# Designing a minibinder for a Bacteroidia transcriptional repressor

The target is a transcriptional repressor from a Bacteroidia bacterium.

Target sequence: MDVHKHILRDKISTGGLKVTPQRVAILETLVQMKNHPTADNIYSKLQKQQPNISLGTVYKTLETLATHGIINKVNTDTGLLRYDAITENHHHLICIDKQDISDYFDQDLDRLLTEYFTHHPIPGFTIKHLKLHIIGSFTRNHKH

Starting binder: QTEGEKELEALGRDMAIELAKMLQKILKDGSLSKKERRKKLRKFRAEAKELVEYHTELAEELAEKEAAEAAQ

A model of the two together, with the target as the first chain:
């Protein structure tokens, strides 16, 4: 068993779940894809190596992993549910033209947001995370 | 509508769309013999049944949770 799979098993166990081959396989598939796949995308790729796996098993496993904080669901009004193996705090660019989701990491933005709420606290509310959905479209000419 | 109900509805909609795509692929695949298509449709019906049962189980769990909270 390689070091990569050991890391995946540790993520599952730390999330409070029994480590099973199906949970490891689905999590590994999601991590490898890196493109915010749908349940069907994960199912289709995994089926090449495990032809007897059901779509139901994929949905059940993804829901369980998400409920335990091991993966994140990205729920947008513009498309199907998508899944993200990156649980570190970050933002998403949501491209409405192609229903595509990109990870967006910006330390300057995070610092700015933290500074803003340090000086403008929300009364009676403790902020744990700030996650932006930045909705728009890509252009070939990026002016400004 | 509660947040749990919204999440359940979104999952159900997602499952329905994916099942529709699966069915369309089977019906539109001109390379399948009649026997092969029948076999794939049986598998499709089993997949659809499994997803419907799972969604029903989630709905029952949500209803039980909400009933327990209301009794407090």
């Amino acid at each position: 068993m390689d070091v990569h799979k050991h890391i995946l098993r540790d993520k599952i166990s730390t999330g409070g779940l029994k480590v099973t081959p199906q949970r490891v396989a689905i999590l590994e598939t999601l991590v490898q894809m890196k493109n915010h796949p749908t349940a069907d995308n994960i199912y289709s790729k995994l089926q090449k190596q495990q032809p007897n796996i059901s779509l139901g098993t994929v949905y059940k496993t993804l829901e369980t992993l998400a409920t335990h904080g091991i993966i994140n669901k990205v729920n947008t009004d513009t498309g199907l549910l998508r899944y993200d193996a990156i649980t570190e705090n970050h933002h998403h660019l949501i491209c409405i033209d192609k229903q595509d989701i990109s990870d967006y990491f910006d330390q300057d933005l995070d610092r700015l947001l933290t500074e803003y709420f340090t000086h403008h606290p929300i009364p009676g509310f403790t902020i744990k995370h700030l996650k932006l959905h930045i909705i728009g479209s890509f252009t070939r000419n990026h002016k400004h | 509508q509660t947040e749990g109900e919204k999440e359940l509805e979104a999952l159900g909609r997602d499952m329905a769309i994916e099942l529709a795509k699966m069915l369309q692929k089977i019906l539109k695949d001109g390379s399948l013999s009649k026997k092969e298509r029948r076999k794939k449709l049986r598998k499709f019906r089993a997949e659809a049944k499994e997803l419907v049962e799972y969604h029903t189980e989630l709905a029952e769990e949500l209803a039980e949770k909400e009933a327990a909270e209301a009794a407090q």

All structures and binding effects here are computed, not measured, and may be mistaken.

## E18M + L51E

What happens when the binder trades an acid for methionine on helix 1 and a leucine for an acid on helix 2?

Prediction: Binding is greatly reduced, and no reliable complex emerges. Binder Glu18 sits against the like-charged target Asp40, so removing its charge looks harmless. Leu51, however, rests on target Leu55, Gly56 and Tyr59, and burying a charge there is the likelier problem. The starting design stays.

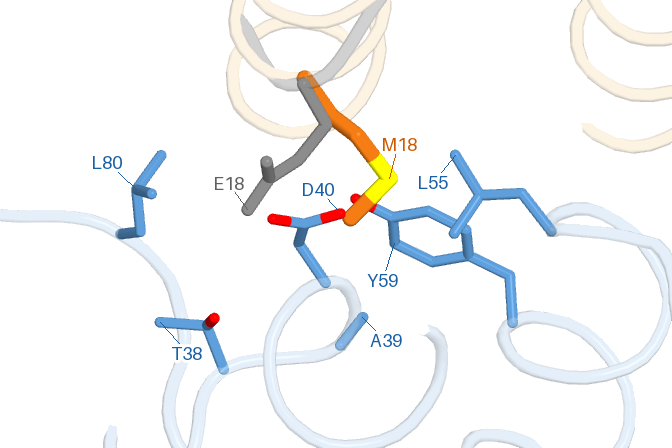
E18M, overlaid on the earlier pose near target Asp40 and Tyr59, with the old side chain gray, the new one orange and target residues blue. Dashes in these pictures mark polar contacts in a single prediction; a bond that most other predictions lack is treated as absent in the text.

## A10H + L11Y + K25H

How does helix 1 take three aromatic side chains?

Prediction: This variant is expected to be a far weaker binder, with no dependable pose. In the starting binder, Ala10 grazes target Leu81, Leu11 lies against target Tyr59 and Glu63, and Lys25 has no lasting contact. Larger rings at 10 and 11 may crowd the interface.

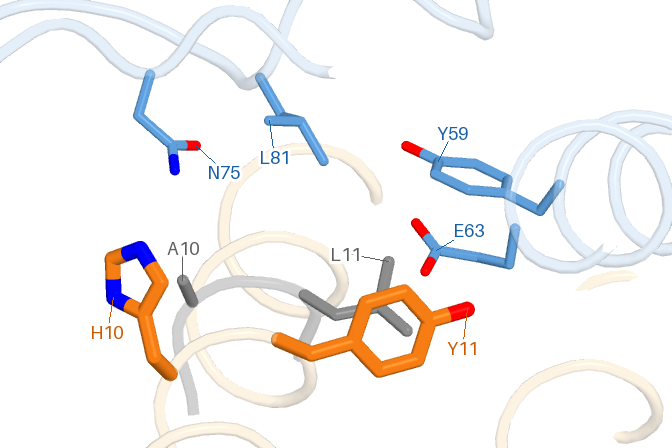
L11Y and A10H beside target Tyr59, Glu63, Asn75 and Leu81.

## M15I + K39R + Y54W

What follows from a branched residue at 15, arginine at 39 and a larger ring at 54?

Prediction: Binding is improved, making this the best design so far. Binder Tyr54 touches only target Lys60, whereas Trp54 also covers Tyr59 and Glu63. Ile15 keeps methionine's contact with target Tyr59, and position 39 stays off the interface. The broad indole ring plausibly explains the gain, though it is not tested alone.

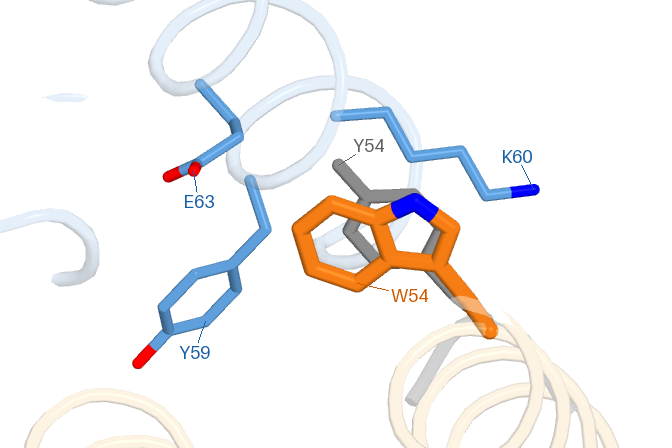
Y54W with target Tyr59, Lys60 and Glu63.

## E7D + D14E + M22V

What if two acids on helix 1 swap lengths and Met22 shrinks?

Prediction: Computed binding goes down. Binder Asp14 hydrogen-bonds to target Tyr59 and the backbone of Leu81; the longer Glu14 bonds instead to the backbone of target Ala39 and Asp40. Val22 loses methionine's contact with target Leu55, and binder Leu11 leaves target Leu81. Asp7, replacing a glutamate that skims target Lys73, gains a hydrogen bond to target Asn75, apparently too little to compensate.

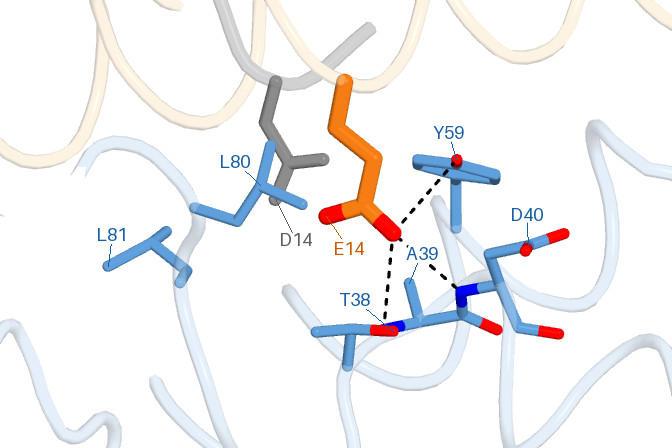
D14E among target Ala39, Asp40, Tyr59 and Leu81.

## I15Y + W54D

What is the effect of tyrosine at 15 with aspartate at 54?

Prediction: The pair strongly destabilizes the modelled complex, leaving no trustworthy pose. Binder Ile15 and Trp54 both lean on target Tyr59. Aspartate probably gives up the ring's broad cover while bringing negative charge near target Glu63, and tyrosine may be too bulky at 15.

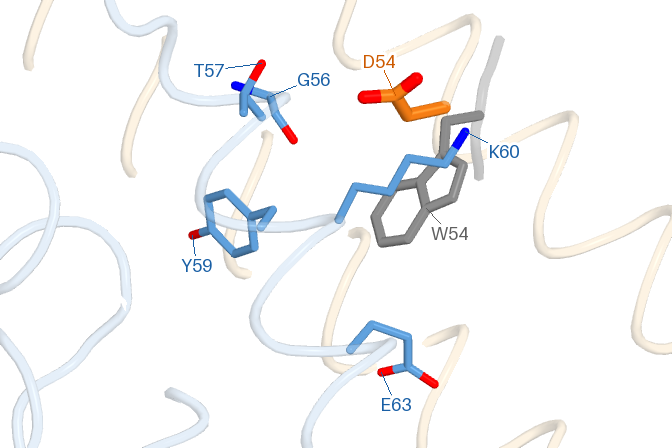
W54D near target Tyr59, Lys60 and Glu63.

## D14R + L51V

How does the binder respond to a charge reversal at 14 and a smaller residue at 51?

Prediction: There is a large loss, and the binder docks differently. Arg14 forms a salt bridge with target Asp40 and a hydrogen bond to Ser44, abandoning aspartate's partners, target Tyr59, Leu80 and Leu81. Val51 only brushes target Gly56, without leucine's contacts to Leu55 and Tyr59. The new salt bridge does not seem to repay these losses.

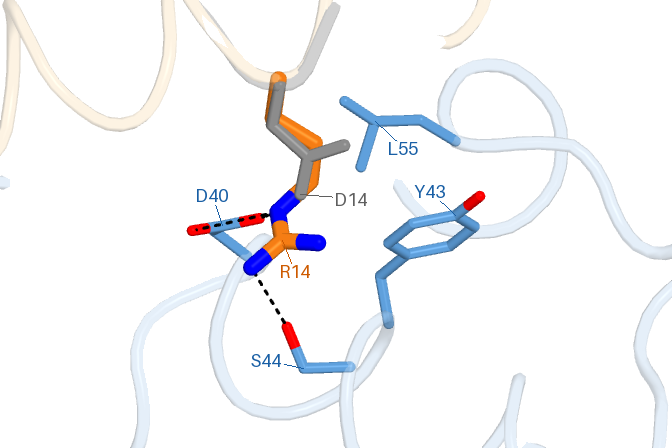
D14R with target Asp40, Tyr43 and Ser44, the old binder overlaid on the new pose.

## H55M

Does methionine in place of the binder's His55 matter?

Prediction: Binding is essentially unchanged. Although it follows Trp54 on helix 2, neither side chain makes steady contact with the target, which probably explains the indifference. His55 is retained.

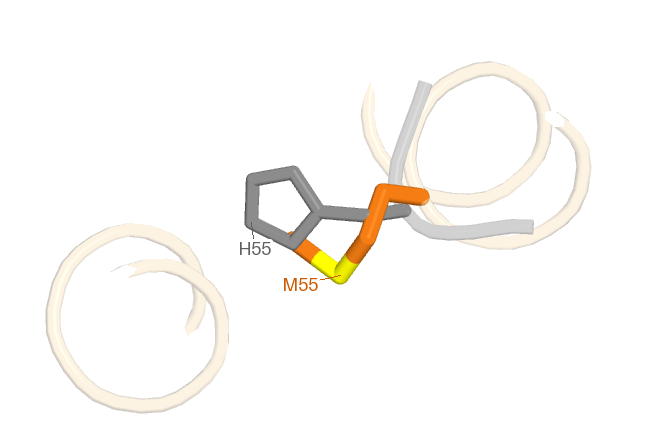
H55M, with no target residue near enough to draw.

## I15N + L51F

What comes of a polar residue at 15 and an aromatic one at 51?

Prediction: Computed binding falls sharply, and the binder finds no convincing placement. Its Ile15 and Leu51 both press on target Tyr59, with Leu51 also meeting Leu55 and Gly56. Asparagine offers less nonpolar surface, and phenylalanine may fit poorly so close to the target helix; either could be responsible.

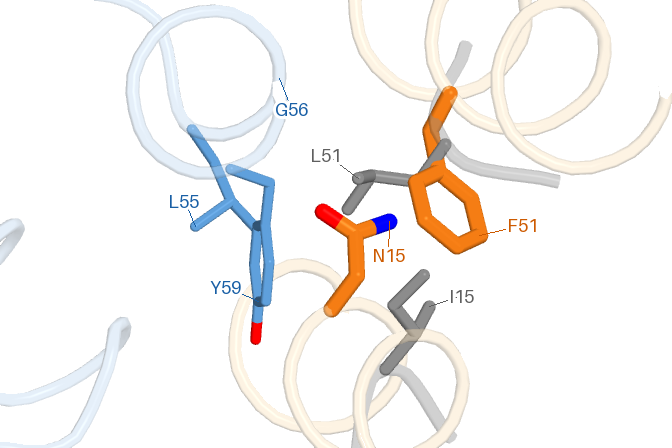
L51F and I15N with target Leu55, Gly56 and Tyr59.

## A10F + E47L + E50L

What do three more hydrophobic side chains do?

Prediction: A much weaker binder is expected, with no reliable pose. Binder Glu47 lies against target Ser54 and Glu50 forms a salt bridge with target Lys60, polar partners that leucine cannot satisfy. Phenylalanine may also crowd position 10, where alanine lightly touches target Asn75 and Leu81.

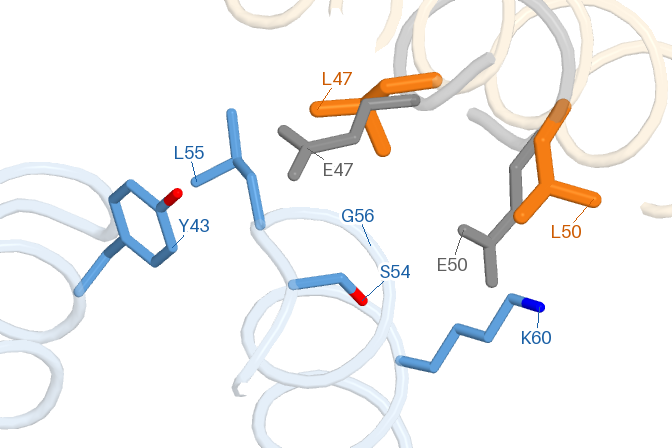
E47L and E50L overlaid on the earlier pose near target Ser54 and Lys60.

## L51W + W54Y

What if helix 2 carries tryptophan at 51 and returns to tyrosine at 54?

Prediction: Binding is heavily reduced, and the docking becomes uncertain. Tyrosine at 54 gives up the larger ring but is compatible with the starting complex, so suspicion falls on binder Trp51. It is probably too large for leucine's place against target Leu55, Gly56 and Tyr59.

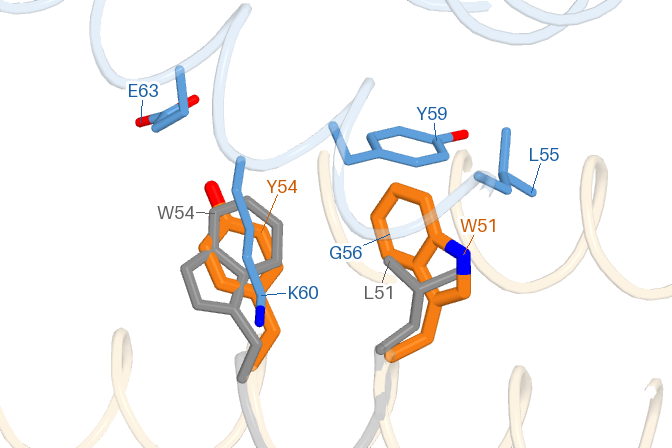
L51W and W54Y overlaid on the earlier pose by target Gly56, Tyr59 and Lys60.

## K25R + A59S

What changes with arginine at the binder's position 25 and serine at its position 59?

Prediction: These substitutions stabilize the modelled complex and join the best design so far. Binder Lys25 has no steady partner, but Arg25 forms a salt bridge with target Asp40, perhaps through its longer reach and forked charged group. Neither alanine nor serine at 59 engages the target, so arginine is the likelier contributor.

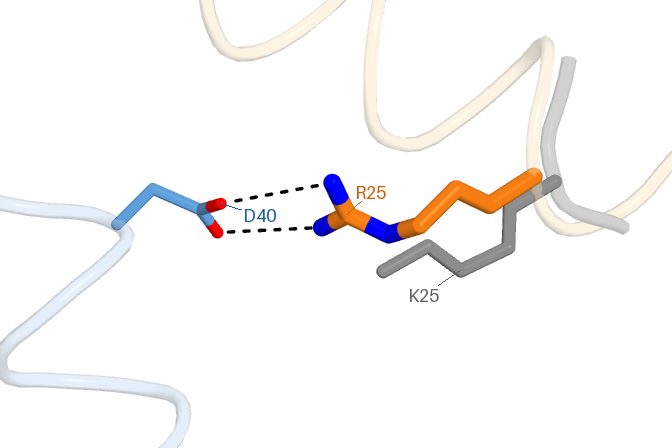
K25R with target Asp40.

## D14E + E18N + E47R

How does the design fare with a longer acid at 14, an amide at 18 and a base at 47?

Prediction: The variant suffers a large loss and has no credible pose. Binder Asp14's hydrogen bonds to target Tyr59 and Leu81 are at stake, as are Glu18's contacts with target Asp40, Tyr59 and Leu80 and Glu47's with target Ser54. Asparagine removes a like-charge pairing with Asp40, but any benefit is hidden by the combined change.

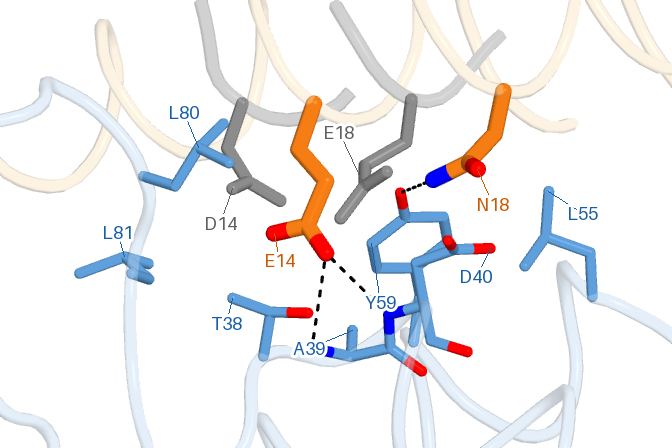
D14E and E18N near target Asp40, Tyr59, Leu80 and Leu81.

## A16E + F44H

What happens when the binder's Ala16 and Phe44 become more polar?

Prediction: Computed binding goes up, and both substitutions are carried forward. Neither position has a steady target contact before or after, so direct contacts do not explain the gain. Elsewhere, binder Ile17 meets target Gly79, Met22 meets Asp40, and Glu18 hydrogen-bonds to the Asp40 backbone. Binder Asp14 stops packing against target Tyr59, and Glu47 against Ser54. The helices may settle a little differently.

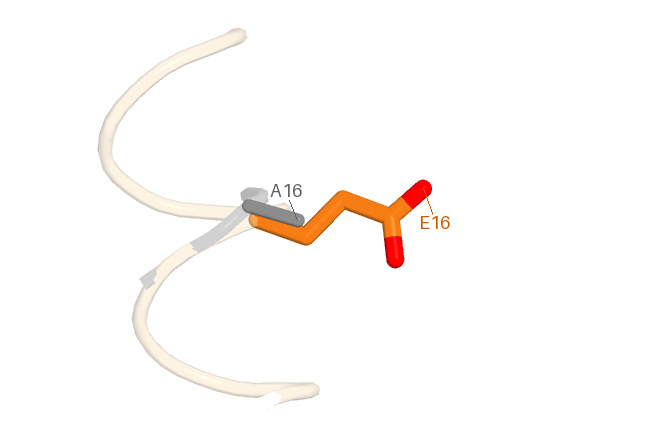
A16E, with no target residue within drawing range.

## E18T

What does threonine do in place of the binder's Glu18?

Prediction: Binding is improved, and this becomes the best design so far. Glu18 hydrogen-bonds to target Thr38 and the Asp40 backbone, but holds its negative charge near Asp40's own. Neutral Thr18 nestles against Asp40 and Tyr59 and hydrogen-bonds to the tyrosine. Binder Asp14 regains its packing on target Tyr59, while Met22 leaves Asp40. The gain belongs to this one substitution, probably through less repulsion and a better fit.

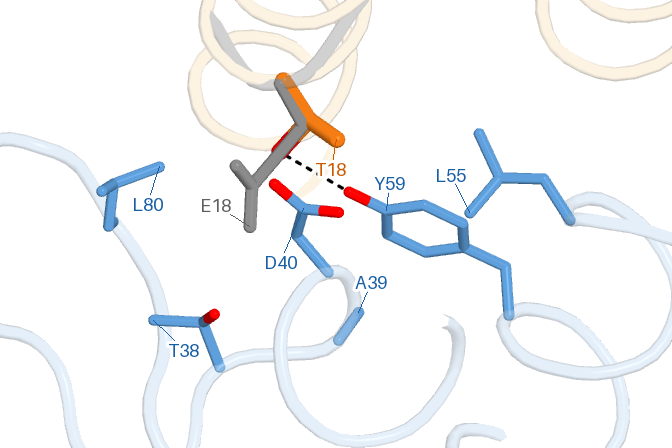
E18T among target Thr38, Asp40, Tyr59 and Leu80.

## K21Q + L51I

What is the result of glutamine at 21 and leucine's isomer at 51?

Prediction: Binding stays about level, and neither substitution is kept. Binder Ile51 meets the same target residues as leucine: Leu55, Gly56 and Tyr59. Gln21, like lysine, only skims target Leu80, and binder Glu47 again touches target Ser54. An aliphatic side chain of equal size seems interchangeable at 51.

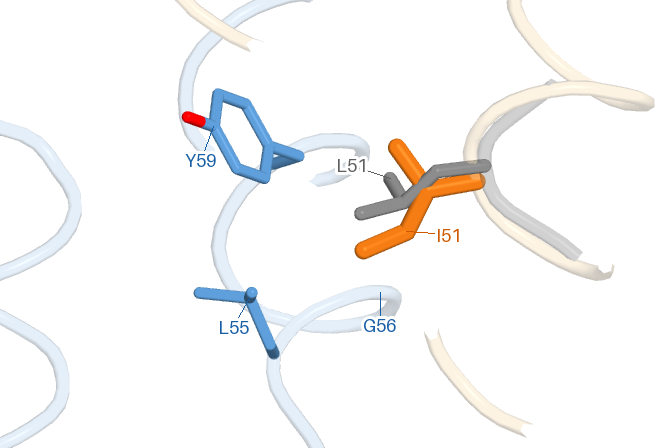
L51I against target Leu55, Gly56 and Tyr59.

## D14E + E50L + L51M

What follows from a longer acid at 14, leucine at 50 and a flexible methionine at 51?

Prediction: This is expected to be a much weaker binder. Glu14 again trades hydrogen bonds with target Tyr59 and Leu81 for the backbone of Ala39 and Asp40. Leu50 loses the salt bridge to target Lys60, while Met51 keeps leucine's partners, so the first two substitutions look more costly. Binder Thr18 also slips off target Tyr59, and Glu47 loses its hydrogen bond to target Leu55. New contacts, including a salt bridge from binder Glu7 to target Lys73, evidently fall short.

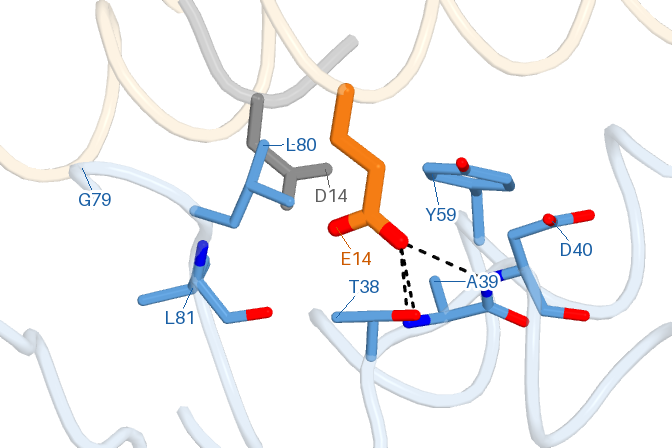
D14E with target Ala39, Asp40, Tyr59 and Leu81.

## The resulting design

The best design overall carries M15I + A16E + E18T + K25R + K39R + F44H + Y54W + A59S. It is predicted to bind far better than the start, with a confidently modelled interface.

Final binder: QTEGEKELEALGRDIEITLAKMLQRILKDGSLSKKERRRKLRKHRAEAKELVEWHTELSEELAEKEAAEAAQ

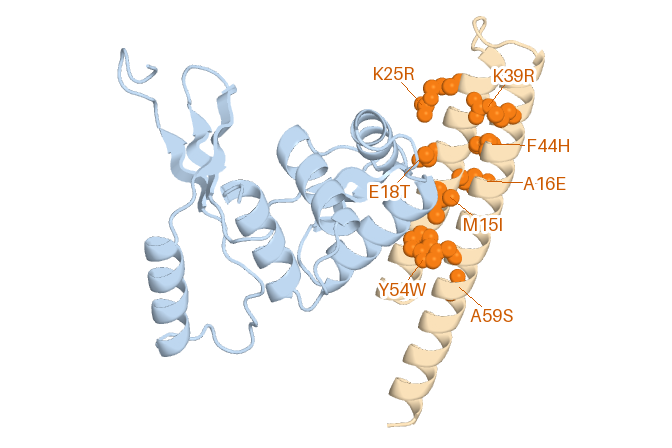
The whole complex, with the target pale blue, the binder pale orange and side chains that differ from the start as orange spheres.

## What this target wants

The predictions favor surrounding target Tyr59 from both binder helices: Leu11, Ile15 and Leu51 supply aliphatic packing, Trp54 a broad ring, and Asp14 and Thr18 hydrogen bonds. Position 51 suits leucine or isoleucine. Position 14 appears to need a short acid that also reaches the target's Leu81 backbone, as every variant with glutamate or arginine there loses predicted binding.

Near target Asp40, the models prefer neutral threonine at 18 and arginine at 25. They also favor keeping binder Glu50 opposite target Lys60, Glu47 by the Leu55 backbone, Ile17 on Gly79 and Leu80, and Met22 on Tyr43 and Leu55.

The changes to avoid are rings at 10 and 11, tyrosine or asparagine at 15, a charged, aromatic or undersized residue at 51, an acid at 54, and leucine in place of the acids at 47 and 50. These all appear in combination with other substitutions, so each individual warning remains an inference.